# A nanobody against the ATP synthase epsilon chain

Target, the ATP synthase epsilon chain from the Patescibacteria group: MSTFLLEIITPDRVVFSDSVSMVTLPTVAGEIGILAHHIPLFTKIVEGEVKVKKDDGSNFFLAVGSGFIEVTPKKTTILLSSAYKAEELNEAEILEAKKRAEEALRAKPVGEALIAAQNLFMRSTIALNVLNRQKKRGIKPLV

Starting nanobody (VHH): EVQLVESGGGVVQPGGSLRLSCVASRIDFENALMAWYRQTPGNQRDWLATIFALGGTNYADSVKGRFTVSRDNAKNTVYLQMNSLRPEDTALYYCRDMRLQYWGQGTLVTVSS

The two are predicted to dock like this:
Amino acid sequence: MSTFLLEIITPDRVVFSDSVSMVTLPTVAGEIGILAHHIPLFTKIVEGEVKVKKDDGSNFFLAVGSGFIEVTPKKTTILLSSAYKAEELNEAEILEAKKRAEEALRAKPVGEALIAAQNLFMRSTIALNVLNRQKKRGIKPLV
Amino acid sequence: EVQLVESGGGVVQPGGSLRLSCVASRIDFENALMAWYRQTPGNQRDWLATIFALGGTNYADSVKGRFTVSRDNAKNTVYLQMNSLRPEDTALYYCRDMRLQYWGQGTLVTVSS
């Protein structure tokens, strides 16, 4: 058996629902891959990149916030605070956000301001990586 | 065809407790991703808590530690235990399967002194 049902959900919408061959996601213990017939699992997902490998061998990528994954015999369910496909990302806005984060970090912020600048930089970098990986597969990013 | 019936709302003083119930019918409840939301007038519905098929839970920061979601698959019912209620918890409360676009009528919770 080479596929399983994957559902990726945020509080607002179902982002993805289809049969896939693999999903790779970031956890507190490191990056993990889920294949068909994986044993039951419930664990936390951290912010990062999720890679989905479809049955036809194609991949797509999502920029995701934190959340949880549940693996059952019937399906794999991923609930995330945010999840964006490459086609939903605006490259100009992401480059602007990254530039703003770099400028904020240069000001040597402390405490809450440092954490906010670091998070904006990380999220902007993850989003750009997702856009670039999808460009290499001939899928144009959202303008 | 899908029906969601929320109940257990009422009027309570600050610091009080209520237990909400939601009976879902004509869904695959054992495998459902059940969640609670609330809505105040003029605002969008806010997500509060989710319970996964195997019982794992996730909470919004605004209710973590005060609210507890649970489920009883034999009764097709999801619960929301609300403790240490505050005036800002006053809202219409809804449940649903997060994969479906069905909403019930909701149950009103009023927290006032």
């Amino acid at each position: 058996m080479s596929t399983f049902l994957l559902e990726i959900i945020t509080p607002d919408r179902v982002v993805f629902s289809d049969s896939v061959s693999m999903v790779t996601l970031p956890t507190v213990a490191g990056e993990i891959g889920i294949l068909a017939h994986h044993i039951p699992l419930f664990t936390k997902i951290v912010e990062g990149e999720v890679k989905v490998k479809k049955d036809d061998g194609s991949n797509f990528f999502l920029a995701v916030g934190s959340g949880f994954i549940e693996v059952t015999p019937k399906k794999t369910t991923i609930l995330l605070s945010s999840a964006y496909k490459a086609e939903e990302l605006n490259e100009a806005e992401i480059l602007e956000a990254k530039k703003r984060a770099e400028e904020a970090l240069r000001a040597k912020p402390v405490g809450e301001a440092l954490i906010a600048a670091q998070n904006l930089f990380m999220r902007s970098t993850i989003a750009l990586n997702v856009l670039n990986r999808q460009k290499k597969r001939g899928i144009k990013p959202l303008v | 065809e899908v029906q969601l019936v929320e109940s257990g709302g009422g009027v309570v003083q600050p610091g009080g407790s209520l237990r909400l119930s939601c009976v879902a019918s004509r869904i695959d409840f054992e495998n459902a991703l059940m969640a609670w939301y609330r809505q105040t007038p003029g605002n969008q519905r806010d997500w509060l808590a989710t319970i996964f098929a195997l019982g794992g839970t996730n909470y919004a920061d605004s209710v973590k530690g005060r609210f507890t979601v649970s489920r009883d698959n034999a009764k097709n019912t999801v619960y929301l235990q609300m403790n240490s209620l505050r005036p800002e918890d006053t809202a219409l409360y809804y449940c649903r399967d997060m994969r479906l676009q069905y909403w019930g009528q909701g149950t009103l919770v009023t927290v006032s002194s």

The site lies mostly on β-strands of the target. It includes hydrophobic I9, F42, F68 and L79, acidic E7 and E70, and basic K75, with P11 and K74 in adjoining loops. Residues are numbered sequentially along each chain, not by an antibody scheme.

All structures and effects described here come from computation, and none from experiment. Every change is made in the binder, and each mutant is compared with the parent, meaning the best design up to that point.

## CDR2 and the surface around target E70

A53S leaves predicted affinity about level. The binder's A53 hydrogen-bonds to target E70 through its backbone, and serine keeps that bond while adding one from its hydroxyl. Elsewhere, binder R96 loses its hydrogen bond to the backbone of target P11. The new bond brings no net gain, and the parent keeps alanine.

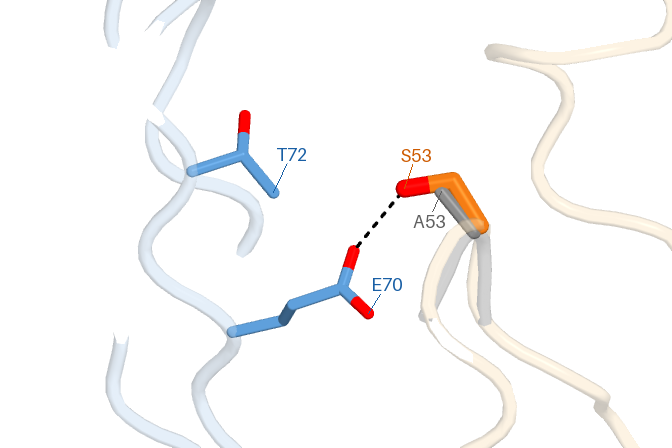
A53S beside target E70 and T72, with the old side chain in gray, the new one in orange and target residues in blue. Throughout, dashed lines are the polar contacts of just the one model drawn; some don't hold up in repeat predictions, and the text doesn't count them.

With A53F, predicted affinity falls sharply. The backbone bond to target E70 disappears, and the phenylalanine hardly reaches that residue. Binder D28 also loses its salt bridge to target K74, and binder R99 its packing against target I9. Since serine is tolerated, the ring's bulk probably disturbs how the loop sits.

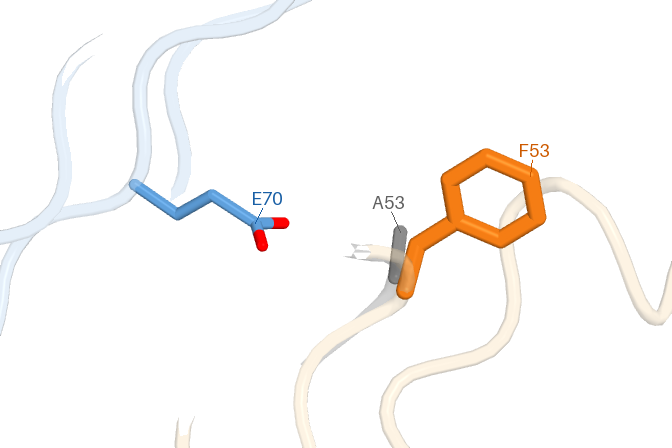
A53F next to target E70.

F52L comes out far behind in the prediction. In the parent, binder F52 rests against target F42, F68, E70, T77 and L79, but the leucine mutant cannot be placed on the target with confidence. Hydrophobic character alone seems insufficient here, perhaps because leucine lacks the ring's broad, flat face.

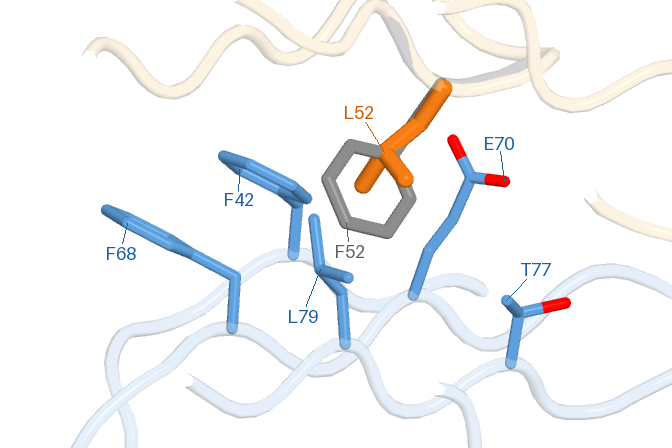
F52L laid onto the parent's pose, among target F42, F68, E70, T77 and L79.

Predicted affinity also decreases steeply for F52N. Again no reliable binding arrangement emerges, so there are no new contacts to read. A small polar amide is presumably a poor cover for this largely hydrophobic patch, and F52 stays.

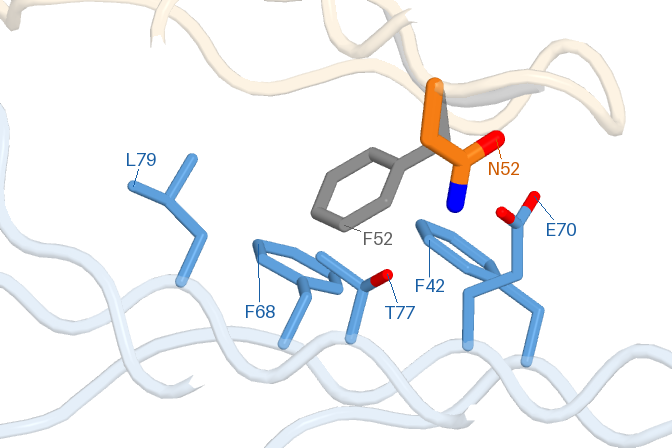
F52N superimposed on the parent's pose, with target F42, F68, E70, T77 and L79.

L54N underperforms in silico. The binder's L54 lies against target E70 and T72 and makes a backbone hydrogen bond to E70. Asparagine keeps that bond and the E70 contact, but trades T72 for target F42. Binder L33 and F52 both lose contact with target T77, and the salt bridge from binder D28 to target K74 breaks. These losses may outweigh a new hydrogen bond from binder R99 to target T77.

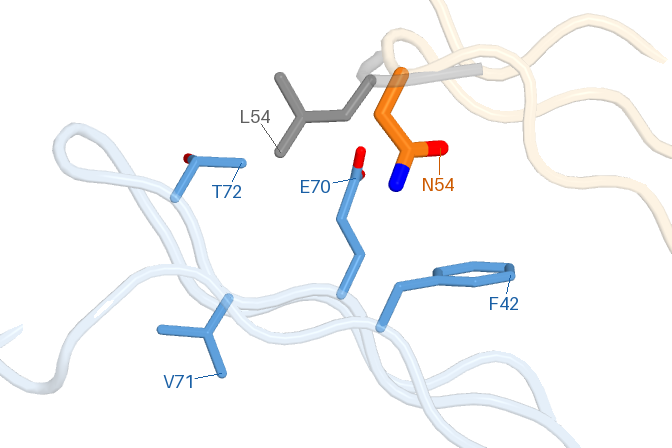
L54N with target F42, E70, V71 and T72.

## CDR3 and the CDR2 turn

R99Y makes little difference to predicted affinity. In CDR3, binder R99 lies along target E7 and I9 and forms a salt bridge with E7, but also sits near the like charge of target K75. Tyrosine gives up both charge interactions, packs against target E7, I9, K75 and T77, and hydrogen-bonds to T77. Binder Q101 gains contact with target V14, while binder L33 loses target I9 and T77, and binder F52 loses T77. Gains and losses appear to cancel, and arginine remains.

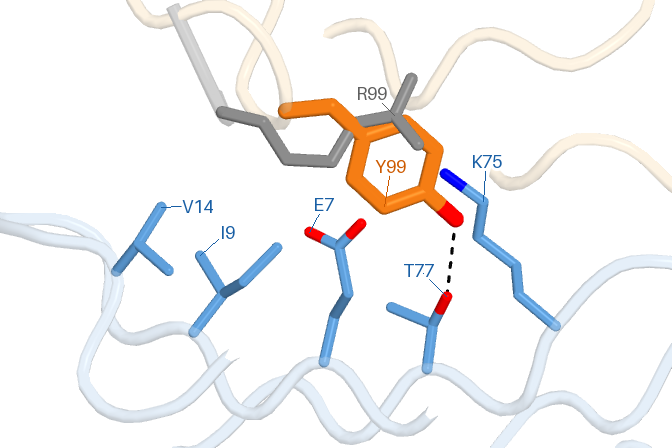
R99Y with target E7, I9, V14, K75 and T77.

G55A is likewise neutral in the prediction. Glycine and alanine at this CDR2 position both only graze target E70, though binder R99 slips off target I9 in the mutant. The methyl group seems to have little to pack against, and the change is not kept.

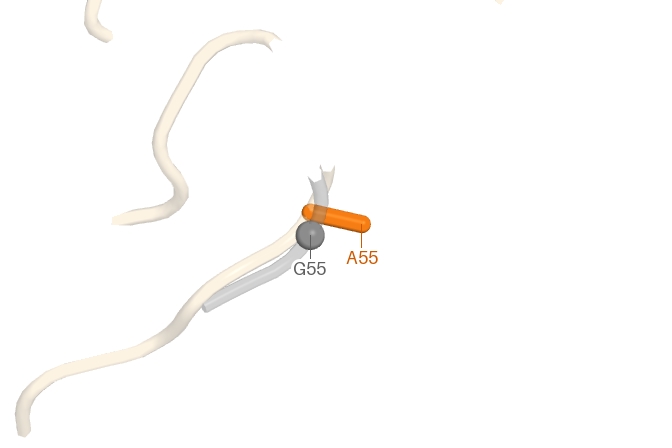
G55A, with no target residue near enough to be drawn.

Predicted affinity decreases with M98F. Methionine and phenylalanine at this CDR3 position touch the same target residues, I9, P11 and L79, so the differences lie around them. Binder L33 moves from target I9 and T77 to L79, and the framework's Y37 loses its hydrogen bond to the backbone of target P11. The rigid ring may crowd neighbours that flexible methionine accommodates.

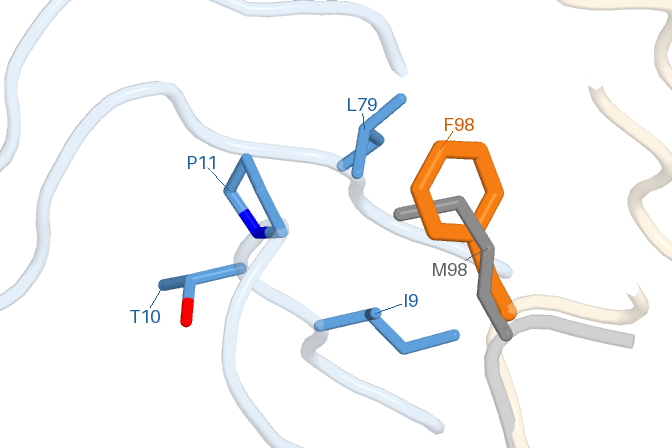
M98F against target I9, T10, P11 and L79.

For L54T, predicted affinity rises. Threonine gives up leucine's contact with target T72, but keeps the packing and backbone bond to target E70 and adds a side-chain hydrogen bond to it. Binder R96 loses its bond to the backbone of target P11. Asparagine made no such extra bond to E70, so the benefit probably comes from a well-placed hydroxyl and not from polarity in general. This mutant becomes the parent.

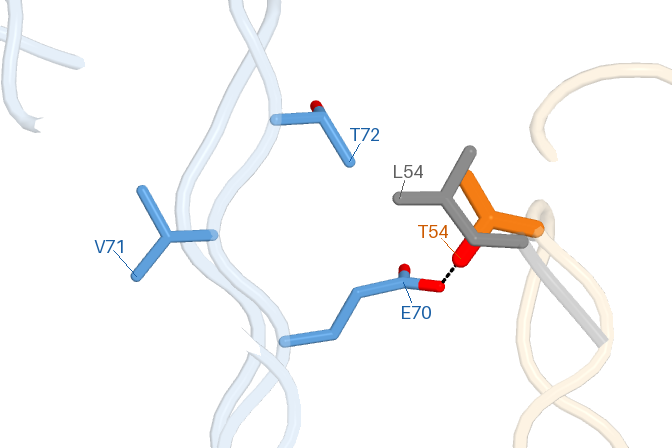
L54T beside target E70, V71 and T72.

G55R comes out behind the new parent in the prediction. Glycine only brushes target E70, and arginine finds no lasting contact at all, despite that nearby negative charge. Binder R99 gains a hydrogen bond to target T77, but binder L33 loses its packing there, and binder N31 loses its backbone bond to target K75. Unlike alanine, the long side chain may unsettle the loop, although the contacts do not show how.

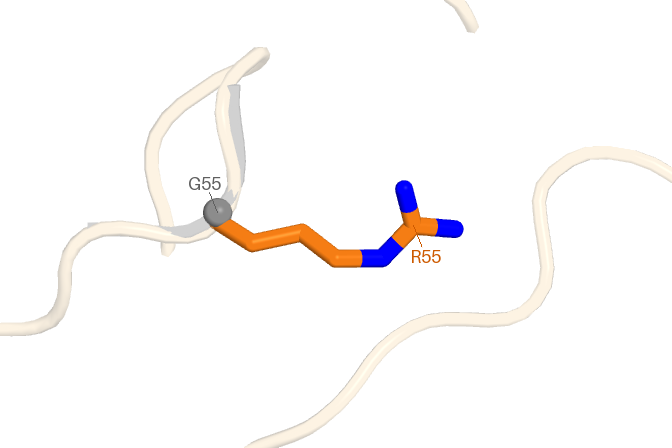
G55R, which has no target residue close enough to show.

## CDR2 from target L79 to E70

T50W underperforms badly in silico. Binder T50 packs against target L79, and the much larger tryptophan reaches nothing more. As with M98F, binder L33 shifts from target I9 and T77 to L79, and binder Y37 loses its bond to the backbone of target P11. Binder R96 and Q101 gain hydrogen bonds to the target backbone at P11 and D12, respectively, but these evidently do not compensate. There is probably too little room for the ring.

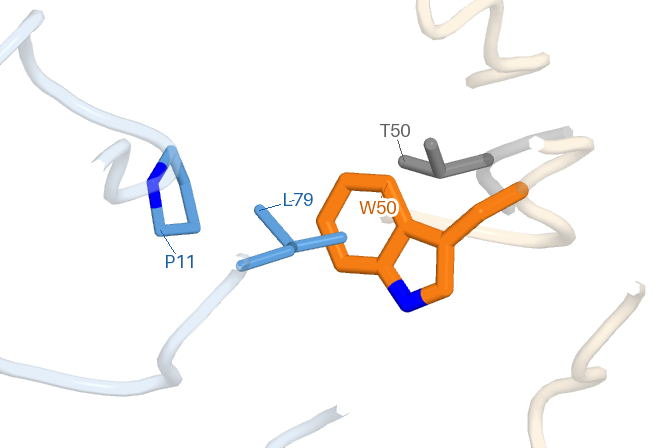
T50W near target P11 and L79.

F52N, now made in the parent carrying T54, again shows a large fall in predicted affinity. The phenylalanine's packing across target F42, F68, E70, T77 and L79 gives way to a complex that cannot be modelled with confidence. The added hydrogen bond at binder position 54 does not rescue it.

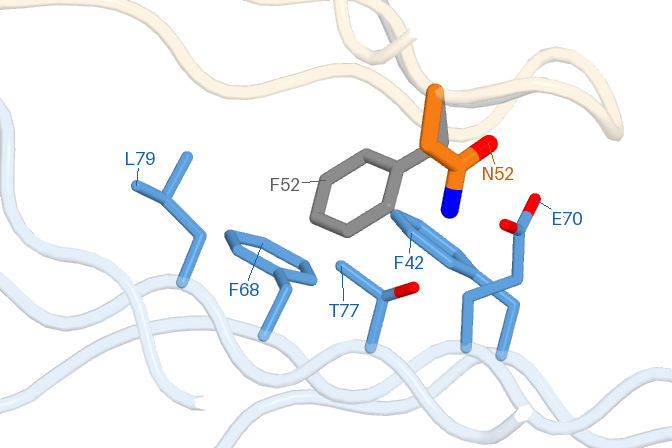
F52N placed on the pose of the T54 parent, with target F42, F68, E70, T77 and L79.

With N58R, predicted affinity falls. The binder's N58, in CDR2, touches target F68, and arginine does the same with no other contact gained or lost. The contacts therefore do not explain the decrease, though an unpaired charge beside a hydrophobic surface is one possible cost.

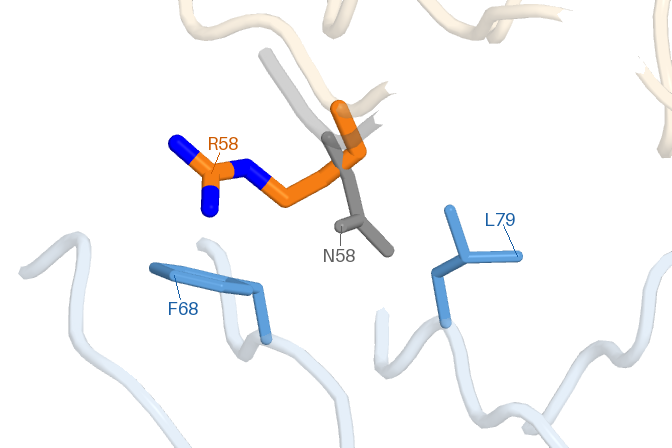
N58R alongside target F68 and L79.

T54H comes out far behind in the prediction. Histidine still lies against target E70 but loses both the backbone and side-chain hydrogen bonds that threonine makes to it. Binder N31 also loses its bond to target K75, and binder L33 and F52 come away from target T77. The ring seems to fit poorly, given that leucine, asparagine and threonine all preserve the backbone bond to E70.

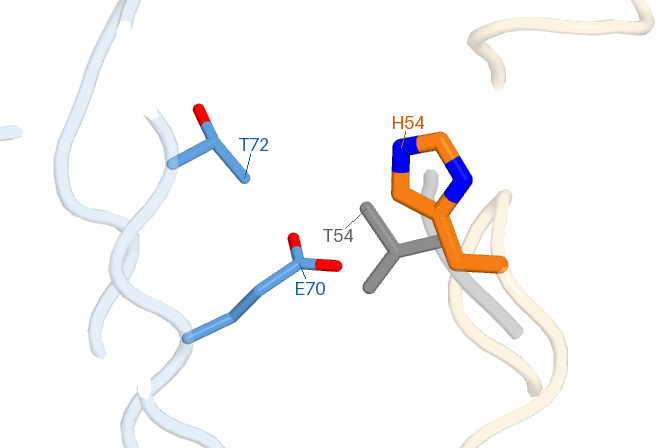
T54H next to target E70 and T72.

N58W outperforms the parent in silico. Where asparagine touches only target F68, tryptophan spreads over S66, G67, F68, L79, L80 and S81. Binder R96 regains its bond to the backbone of target P11 and binder R99 bonds to target T77, while binder N31 loses its bond to target K75. Arginine is also large but gained nothing here, so the flat, mostly nonpolar ring is the likely advantage. The parent now carries L54T/N58W.

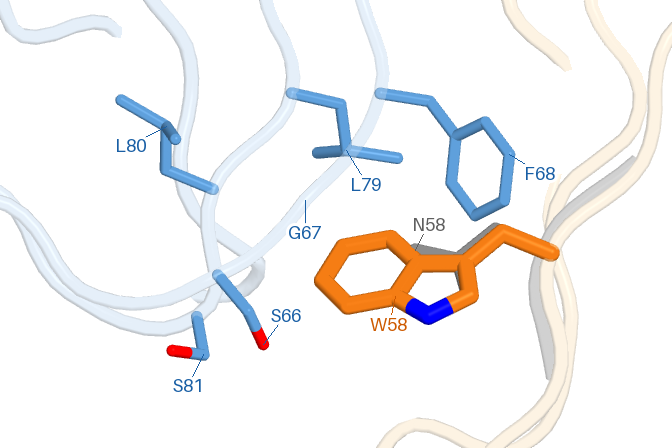
N58W over target S66, G67, F68, L79, L80 and S81.

Reverting the earlier change with T54L leaves predicted affinity essentially unchanged. Leucine keeps the packing and backbone bond to target E70, loses the hydroxyl's bond and recovers contact with target T72. Threonine's advantage thus seems to depend on context and is not evident once binder W58 is present. The parent retains T54.

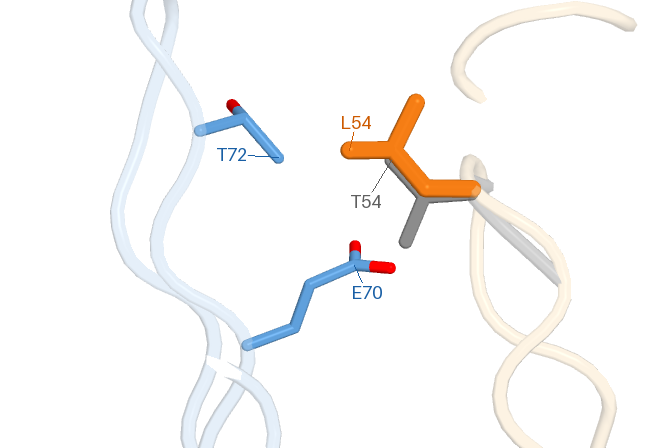
T54L with target E70 and T72.

Predicted affinity decreases greatly with F52Y. Tyrosine still packs against target F42, E70, T77 and L79, but exchanges packing on F68 for a hydrogen bond to that residue's backbone. Binder L33 loses target I9 and T77, and binder T54 loses its backbone bond to target E70. Making room for the hydroxyl probably displaces these neighbours. Taken with leucine and asparagine, this suggests a patch closely matched to phenylalanine.

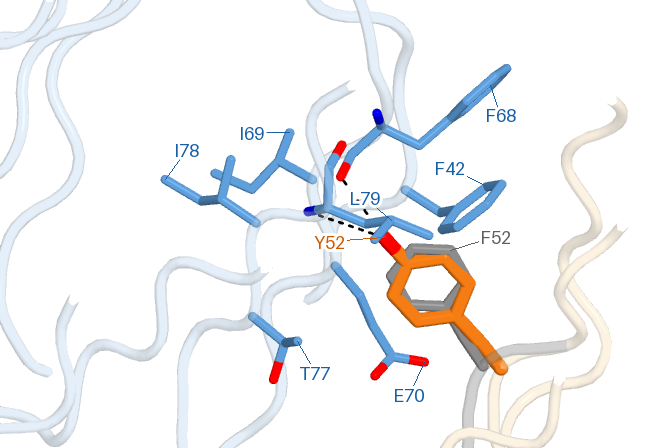
F52Y among target F42, F68, I69, E70, T77, I78 and L79.

## CDR1 and the target's lysines

N31D neither raises nor lowers predicted affinity appreciably. In this parent, binder N31 makes only marginal contact with target K74 and K75, whereas aspartate packs against K74 and forms a salt bridge with it. An ion pair at the edge of an interface may barely repay the water it displaces. The change is not carried forward.

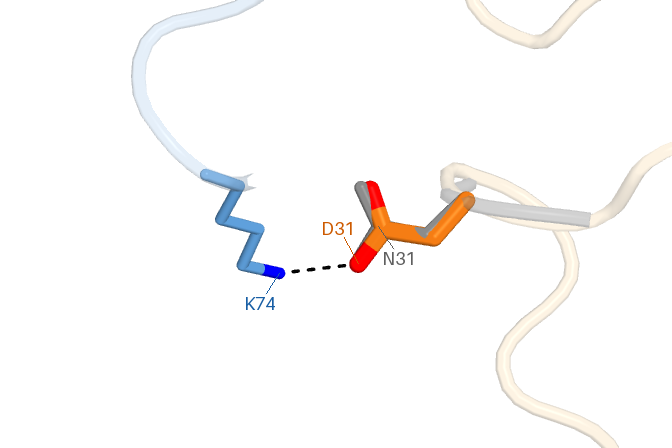
N31D facing target K74.

## The design and what the target favors

The best design overall is L54T/N58W. It comes out far ahead of the starting nanobody in the prediction, and its interface is modelled with confidence.

Final sequence: EVQLVESGGGVVQPGGSLRLSCVASRIDFENALMAWYRQTPGNQRDWLATIFATGGTWYADSVKGRFTVSRDNAKNTVYLQMNSLRPEDTALYYCRDMRLQYWGQGTLVTVSS

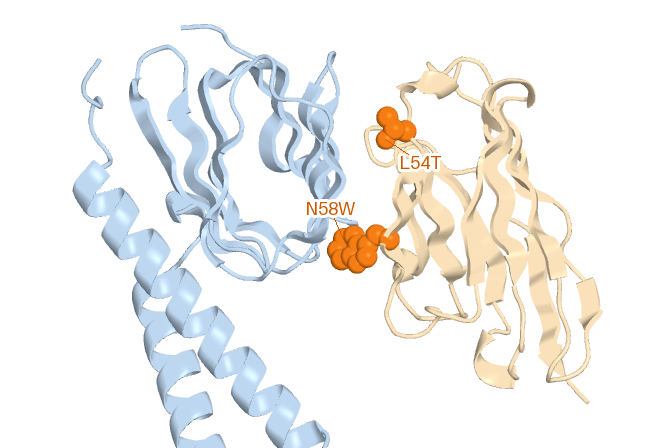
The whole final complex, with the target in pale blue, the binder in pale orange and the changed side chains, T54 and W58, as orange spheres.

The predictions favor a binder that covers the target's hydrophobic strand surface with closely fitting side chains. Binder position 52 needs phenylalanine, among the residues tried, to span target F42, F68, E70, T77 and L79. Tryptophan at binder position 58 extends that cover toward target S66 and S81. Binder L33, T50 and M98 pack on the surface formed by target I9, P11, T77 and L79, and large aromatic rings at 50 or 98 are disfavored. Binder Y37, W47 and R96 hold target P11 through packing and hydrogen bonds to its backbone.

Near target E70, the predictions favor keeping the backbone hydrogen bonds from CDR2. That means alanine or serine at binder position 53 and threonine at 54, with leucine comparable when W58 is present. Position 99 accepts arginine or tyrosine, and position 31 asparagine or aspartate. Best avoided are phenylalanine at 53, asparagine or histidine at 54, and arginine at 55 or 58. An added hydrogen bond or salt bridge is not reliably a predicted gain, particularly when it costs the surrounding packing on target I9 and T77.